Researcher: The target is bacterial coenzyme PQQ synthesis protein D (PqqD): MGKLERLAINDEGFIFDPETGNSYTVNKTGLFIIKLLKDGKNEEEIVKALTEEFEIGEDEAKRDLVDFLEQLRLYGLVEAQNV

The starting binder is a 124-residue nanobody: EVQLVESGGGLVQPGGSLRLSCAASGFTVSSYNMGWFRQAPGQEREFVALIIADDGSTDYSDSAKGRFTISRDNAKNTVYLQMNSLKPEDTGVYFCAAAHPALYSYNGVAWNYWGQGTQVTVSS

Computed backbone of the complex, before any changes:
Amino acid sequence: MGKLERLAINDEGFIFDPETGNSYTVNKTGLFIIKLLKDGKNEEEIVKALTEEFEIGEDEAKRDLVDFLEQLRLYGLVEAQNV
Amino acid sequence: EVQLVESGGGLVQPGGSLRLSCAASGFTVSSYNMGWFRQAPGQEREFVALIIADDGSTDYSDSAKGRFTISRDNAKNTVYLQMNSLKPEDTGVYFCAAAHPALYSYNGVAWNYWGQGTQVTVSS
Repeated sequence: MGKLERLAINDEGFIFDPETGNSYTVNKTGLFIIKLLKDGKNEEEIVKALTEEFEIGEDEAKRDLVDFLEQLRLYGLVEAQNV
Repeated sequence: EVQLVESGGGLVQPGGSLRLSCAASGFTVSSYNMGWFRQAPGQEREFVALIIADDGSTDYSDSAKGRFTISRDNAKNTVYLQMNSLKPEDTGVYFCAAAHPALYSYNGVAWNYWGQGTQVTVSS
């Protein structure tokens, strides 16, 4: 959560991280997930929202969320999980 | 469960050719950005080739351009790397990788999944 707060994000899906100077683009699904994360939604809530918003199955929504969150962690845009 | 299984590595003489395969399960290869990387002992993993989700646009490292070709066969859910005019410098472990296309960095791709690798050795 904390790192997402610092990002400059527009409605077109451009993301700028002022701490690293790195830029990213995100598709409509990814932007939707980011907004829910900023609202404090958990994984179950986000999966449900994805199925409703994009009319996709639960398994597909979970795969999208899991893979997207992993990308956020790999880019350092969310905090790494402690051991 | 997602798996990437590379095959097709081996020993080949300089100037020879090899075709690597990356069989994917748990996702559709055309829906992900797919790539090949290589790593020689004591060196960092090096980008070789990329094929973009859906439209199939390709990109290559400078060392691979003109010699290597990435492709995919959606019916077999498999990605290939055709390597021609092989040189001793191409020796290494070759890894297949997959990245969901939802997030893209102009400074590089964050790869979700990696295979275990297949050894390519180019030697007399």

Where is the site?

Modeller: It spans PqqD's strand from Asn22 to Val26, loop residue Asn27, and helical positions including Thr29 and much of Arg63 to Tyr75. Numbering is sequential along each chain, without an antibody scheme. All structures and binding effects here are computed, not measured.

Researcher: How does the nanobody with p.Leu103Ile, in CDR3, compare with the start?

Modeller: The start has no reliable pose, so Leu103's contacts are unknown. The variant is predicted to bind more tightly and becomes the working design. Ile103 rests against target Tyr24 and Val26, whose hydrophobic surface may suit its β-branched shape.

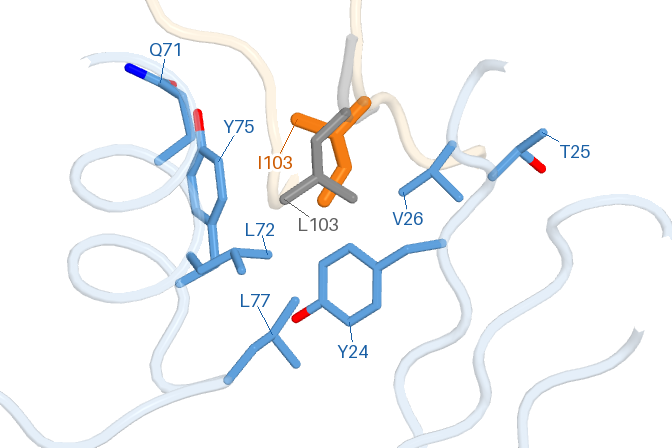
The p.Leu103Ile site, old side chain gray and new orange, with target residues including Tyr24, Val26 and Tyr75 in blue. The close-ups each come from a single predicted structure, whose polar contacts are dashed; the text counts only contacts that most of the models share.

Researcher: Would p.Asp54Pro/p.Trp111Tyr give a firmer hold?

Modeller: Asp54 in CDR2 has no consistent target contact, and Trp111 in CDR3 grazes target Tyr75. The predicted hold is far less firm. No dependable pose remains, and neither mutation can be blamed individually.

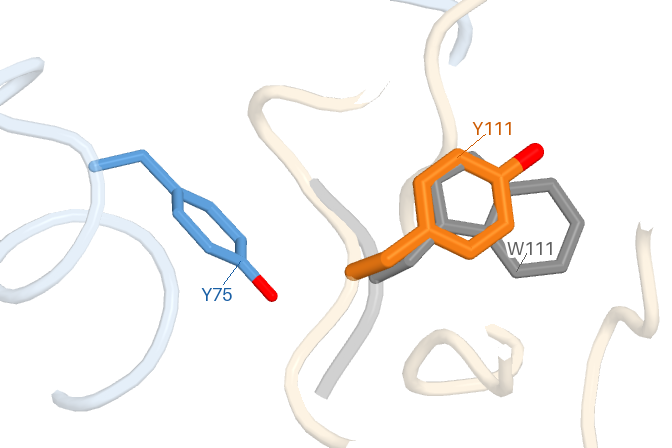
The p.Trp111Tyr site with target Tyr75.

Researcher: Is p.Val109Ile good or bad news?

Modeller: Val109 in CDR3 lies against target Tyr24. Good news: predicted binding rises, and the mutation is kept. Ile109 only brushes target Tyr75, but the pose shifts. Binder Tyr32 and His100 gain hydrogen bonds to target Asp67 and Asp64 respectively, which may outweigh packing lost at target Tyr24, Thr25 and Gln71.

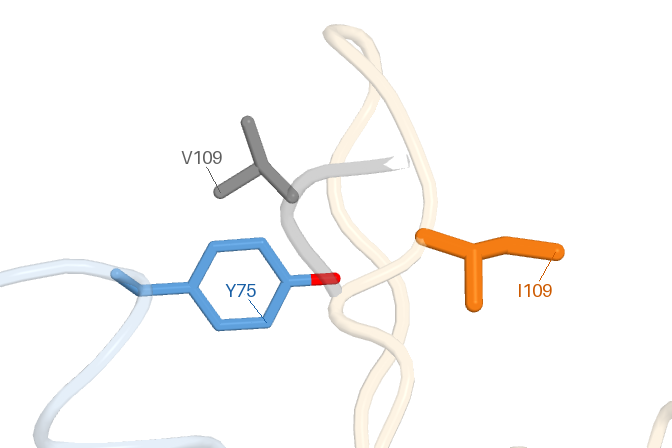
The p.Val109Ile site with target Tyr75, the old binder overlaid on the new pose.

Researcher: What is the effect of p.Ala102Leu on affinity?

Modeller: Ala102 in CDR3 makes a backbone-to-backbone hydrogen bond with target Asn27 and touches Phe68. The predicted effect is strongly negative. Leucine keeps both contacts and reaches target Thr29, but the pose shifts, and the new bonds to target Asp64 and Asp67 disappear while other contacts form. The extra bulk seems to displace this version of the loop.

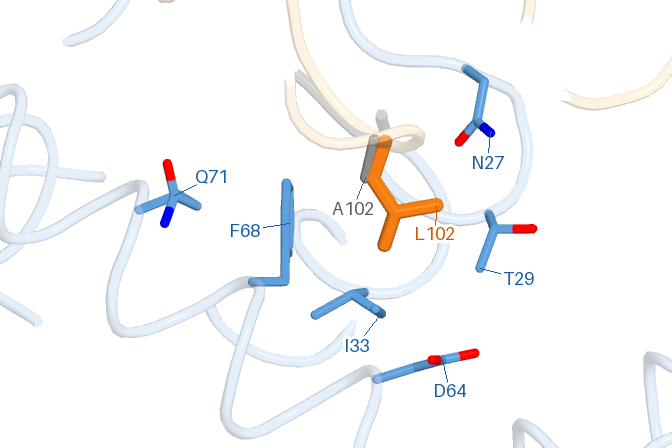
The p.Ala102Leu site with target Asn27, Thr29 and Phe68.

Researcher: How does p.Asn107Met compare with the working design?

Modeller: Asn107 in CDR3 hydrogen-bonds to target Asn22. The variant is predicted to bind far more weakly and has no reliable pose. Methionine probably cannot replace the amide's polar pairing.

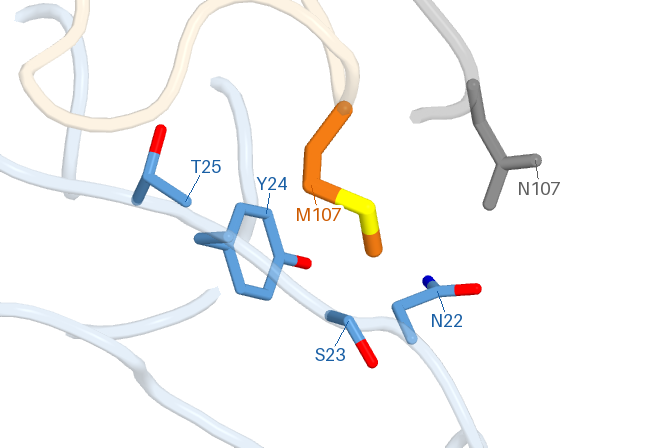
The p.Asn107Met variant overlaid on the earlier pose, with target Asn22 to Thr25.

Researcher: Would p.Asn112His/p.Tyr113Asn hold on more firmly?

Modeller: In CDR3, Asn112 bonds to target Asp67's backbone and contacts Gln71, while Tyr113 hydrogen-bonds to target Arg63 and Asp67. The modelled hold is much looser. Neither replacement keeps a steady contact, suggesting a lost grip on the helix, though this step cannot separate their effects.

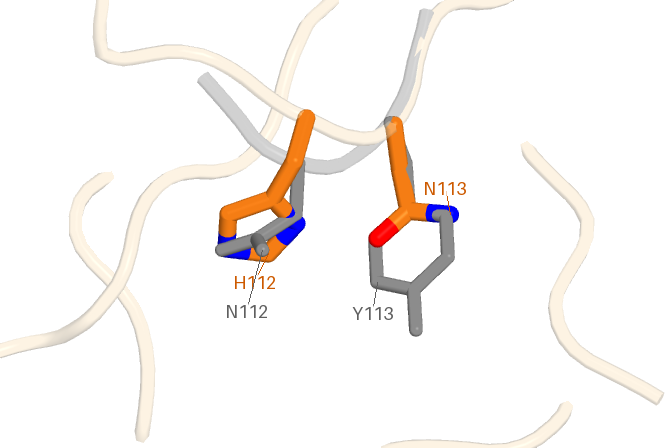
The p.Asn112His/p.Tyr113Asn sites, the old binder overlaid on the new pose.

Researcher: What's the news on p.Ala110Pro?

Modeller: Ala110 in CDR3 sits against target Gln71, Leu74 and Tyr75, its backbone bonding to Gln71 and Tyr75. Predicted binding suffers. Proline keeps the packing but loses the bond to Tyr75, plausibly because it lacks a backbone NH. New bonds from binder Ser105 and Asn112 apparently do not compensate.

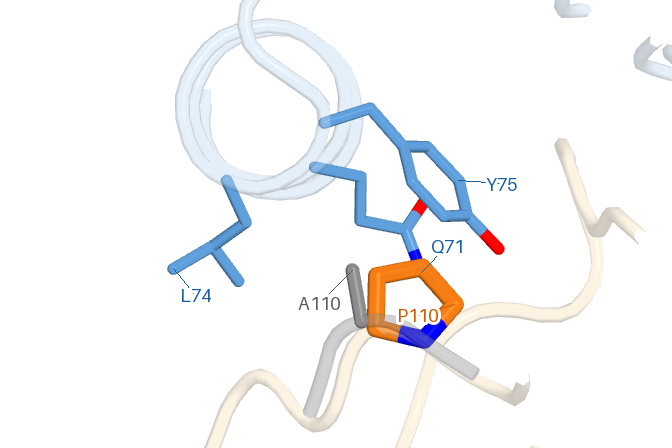
The p.Ala110Pro site with target Gln71, Leu74 and Tyr75.

Researcher: Is the effect of p.Tyr32Phe positive, negative or null?

Modeller: Tyr32 in CDR1 leans on target Asp67 and hydrogen-bonds to it. The computed effect is strongly negative. Phenylalanine has no lasting contact, and since it lacks only the hydroxyl, that donor probably holds the ring by the aspartate.

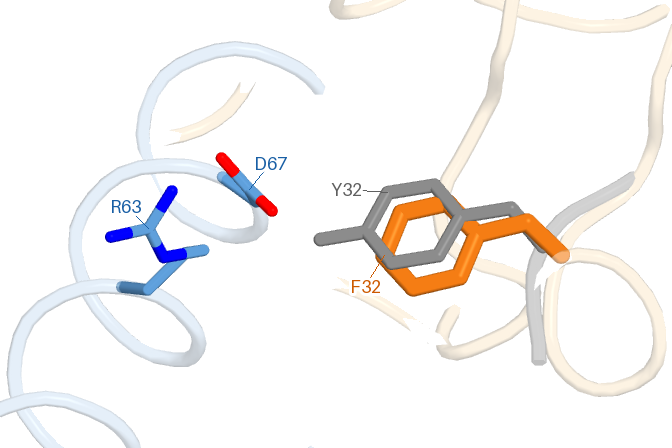
The p.Tyr32Phe site with target Arg63 and Asp67.

Researcher: And how does p.Tyr32Ile bind?

Modeller: It replaces the same partner of target Asp67. It is predicted to bind far more weakly than the working design. No trustworthy pose emerges, again consistent with a need for the hydroxyl.

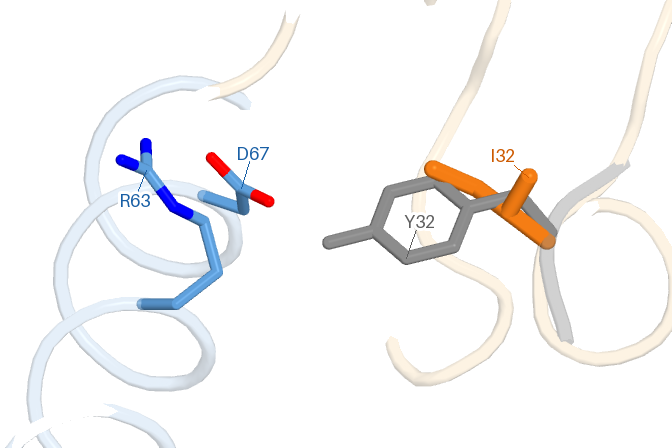
The p.Tyr32Ile variant overlaid on the earlier pose, with target Arg63 and Asp67.

Researcher: Would p.Asn112Tyr tighten the hold?

Modeller: Asn112 nestles against target Asp67 and Gln71, bonding to the former's backbone. The expected hold is far weaker, with no settled pose. As with histidine, a ring may fit poorly where a small amide approaches the helix.

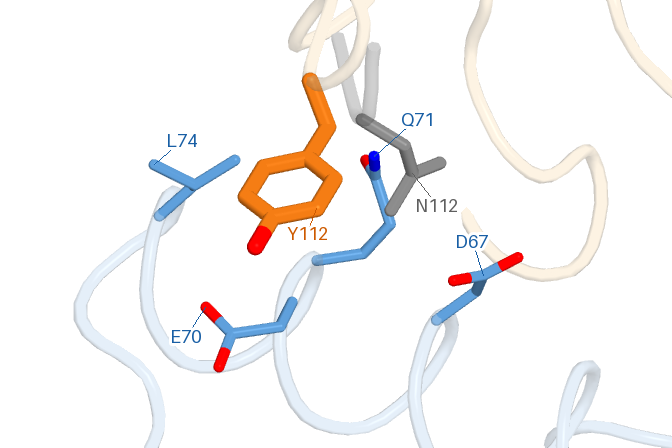
The p.Asn112Tyr site with target Asp67, Glu70, Gln71 and Leu74.

Researcher: Is p.Ala102Leu/p.Ala110Pro good or bad news?

Modeller: Ala102 touches target Asn27 and Phe68, and Ala110 touches target Gln71, Leu74 and Tyr75. Good news: predicted binding rises, and both mutations join the working design. Leu102 keeps its backbone bond and contacts target Thr29, Asp64, Asp67 and Phe68. Pro110 retains alanine's packing, and binder His100 gains a hydrogen bond to target Asp67. Each mutation lost alone, so the benefit belongs to the pair. Perhaps proline holds the loop in a shape that accommodates leucine.

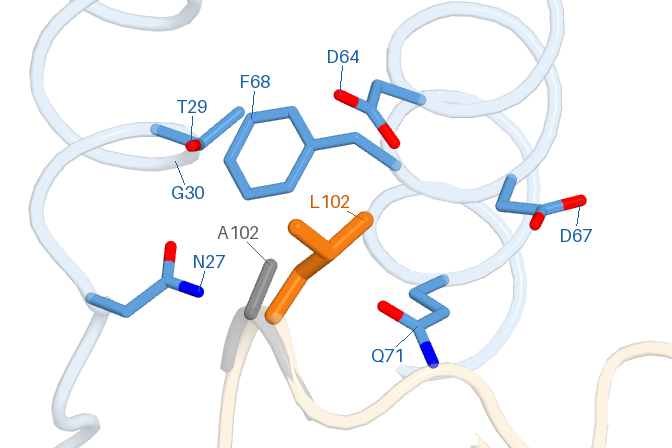
The p.Ala102Leu site with target Thr29, Asp64, Asp67 and Phe68.

Researcher: Which way does p.Leu102Thr move affinity?

Modeller: Leu102 spans target Thr29, Asp64, Asp67 and Phe68. The predicted effect is strongly negative. Threonine keeps the backbone bond to target Asn27 but packs against Phe68 alone, and binder His100 loses its bond to target Asp67. It seems too short to fill the space.

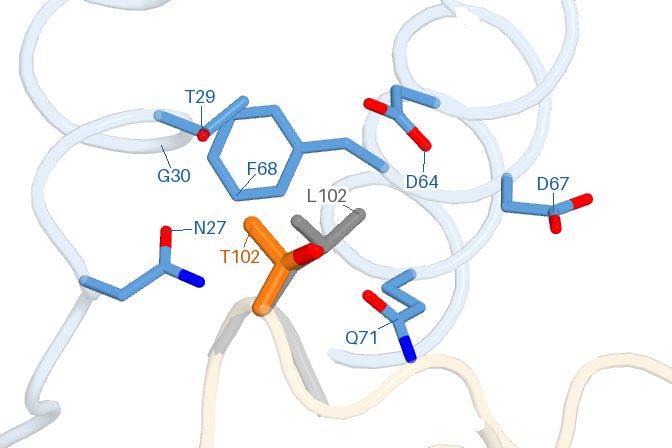
The p.Leu102Thr site with target Asn27, Thr29, Asp67 and Phe68.

Researcher: Describe how p.Tyr32Trp/p.Tyr104Arg binds.

Modeller: Tyr32 bonds to target Asp67, while Tyr104 in CDR3 lies against target Thr25 and pairs with its backbone. Modelled binding is far weaker, without a reliable pose. Losing Tyr32's hydroxyl could be enough, so arginine's own effect is unknown.

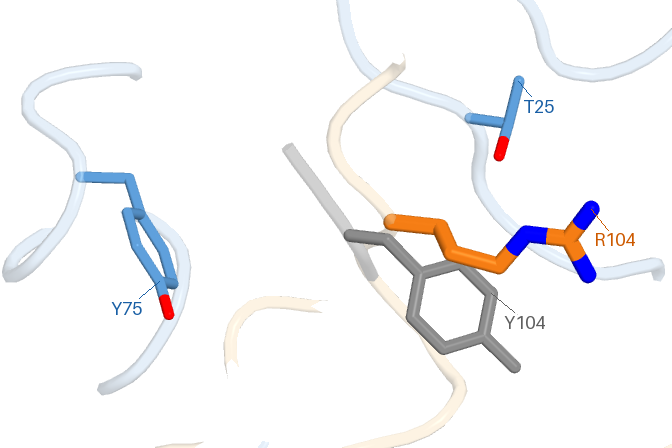
The p.Tyr104Arg site with target Thr25 and Tyr75.

Researcher: Would the binder hold more firmly with p.Tyr106Pro?

Modeller: Tyr106 in CDR3 has no persistent target contact. Yes, the predicted hold is firmer, and the mutation is carried forward. Proline only skims target Ser23, so contacts do not explain the gain. It may stiffen the loop in its bound shape.

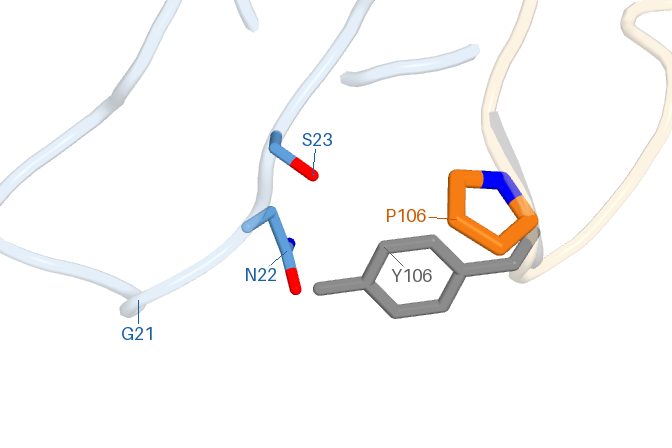
The p.Tyr106Pro site with target Gly21, Asn22 and Ser23.

Researcher: What news does p.Leu102Gly bring?

Modeller: Leu102 bonds to target Asn27 and fills the space by Thr29 and Phe68. Predicted binding suffers badly. Glycine keeps only the backbone bond, and binder His100 and Asn107 lose bonds to target Asp67 and Asn22. As threonine suggested, leucine's bulk probably supports the surrounding interface.

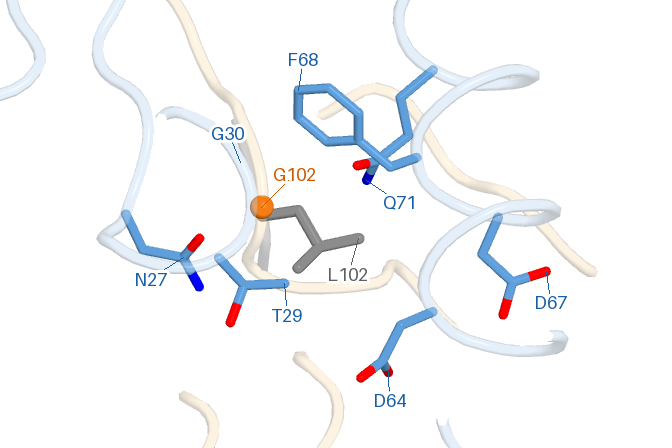
The p.Leu102Gly site with target Asn27, Thr29, Asp64 and Phe68.

Researcher: Is p.Trp111Leu positive, negative or null for affinity?

Modeller: Trp111 now just grazes target Leu74. The computed effect is strongly negative. Leucine grazes it too, so direct contact explains little. However, binder His100 and Tyr113 lose hydrogen bonds to target Asp67 and Arg63 respectively, suggesting that tryptophan braces CDR3.

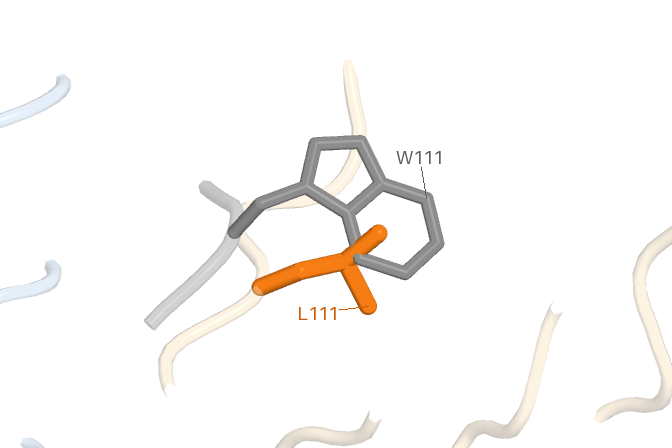
The binder's p.Trp111Leu site.

Researcher: Which design comes out best?

Modeller: The one carrying p.Ala102Leu/p.Leu103Ile/p.Tyr106Pro/p.Val109Ile/p.Ala110Pro, which has a confidently modelled interface and is predicted to bind far better than the start: EVQLVESGGGLVQPGGSLRLSCAASGFTVSSYNMGWFRQAPGQEREFVALIIADDGSTDYSDSAKGRFTISRDNAKNTVYLQMNSLKPEDTGVYFCAAAHPLIYSPNGIPWNYWGQGTQVTVSS

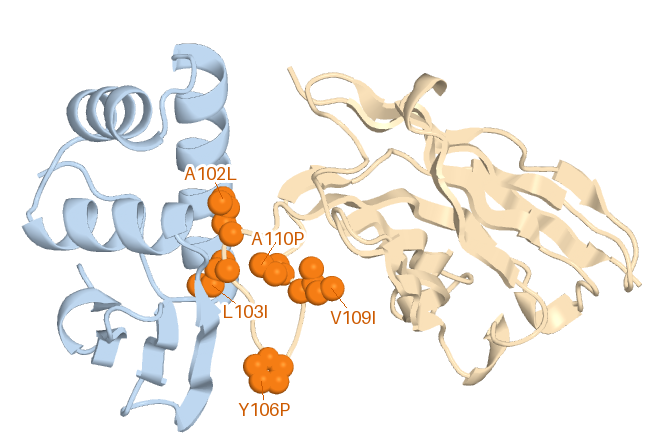
The final complex, target pale blue and binder pale orange, with side chains that differ from the start as orange spheres.

Researcher: So what does this target want from a binder?

Modeller: The predictions favor a CDR3 whose backbone pairs with target Thr25 and Asn27 while hydrophobic side chains fill the space between strand and helices. Binder Ile103 meets target Tyr24, Val26, Phe68, Gln71 and Tyr75. Binder Leu102 reaches target Thr29 and Phe68, but is favored only alongside Pro110.

Around that core, they favor hydrogen-bonding side chains: binder Tyr32, His100, Asn112 and Tyr113 converge on target Asp67, and binder Asn107 pairs with target Asn22. Binder Pro106, Ile109 and Trp111 are preferred despite scant contact, possibly for loop shape.

They disfavor removing the binder's hydroxyl at 32, replacing its amides at 107 or 112, swapping Trp111 for leucine, and shrinking Leu102 once Pro110 is present.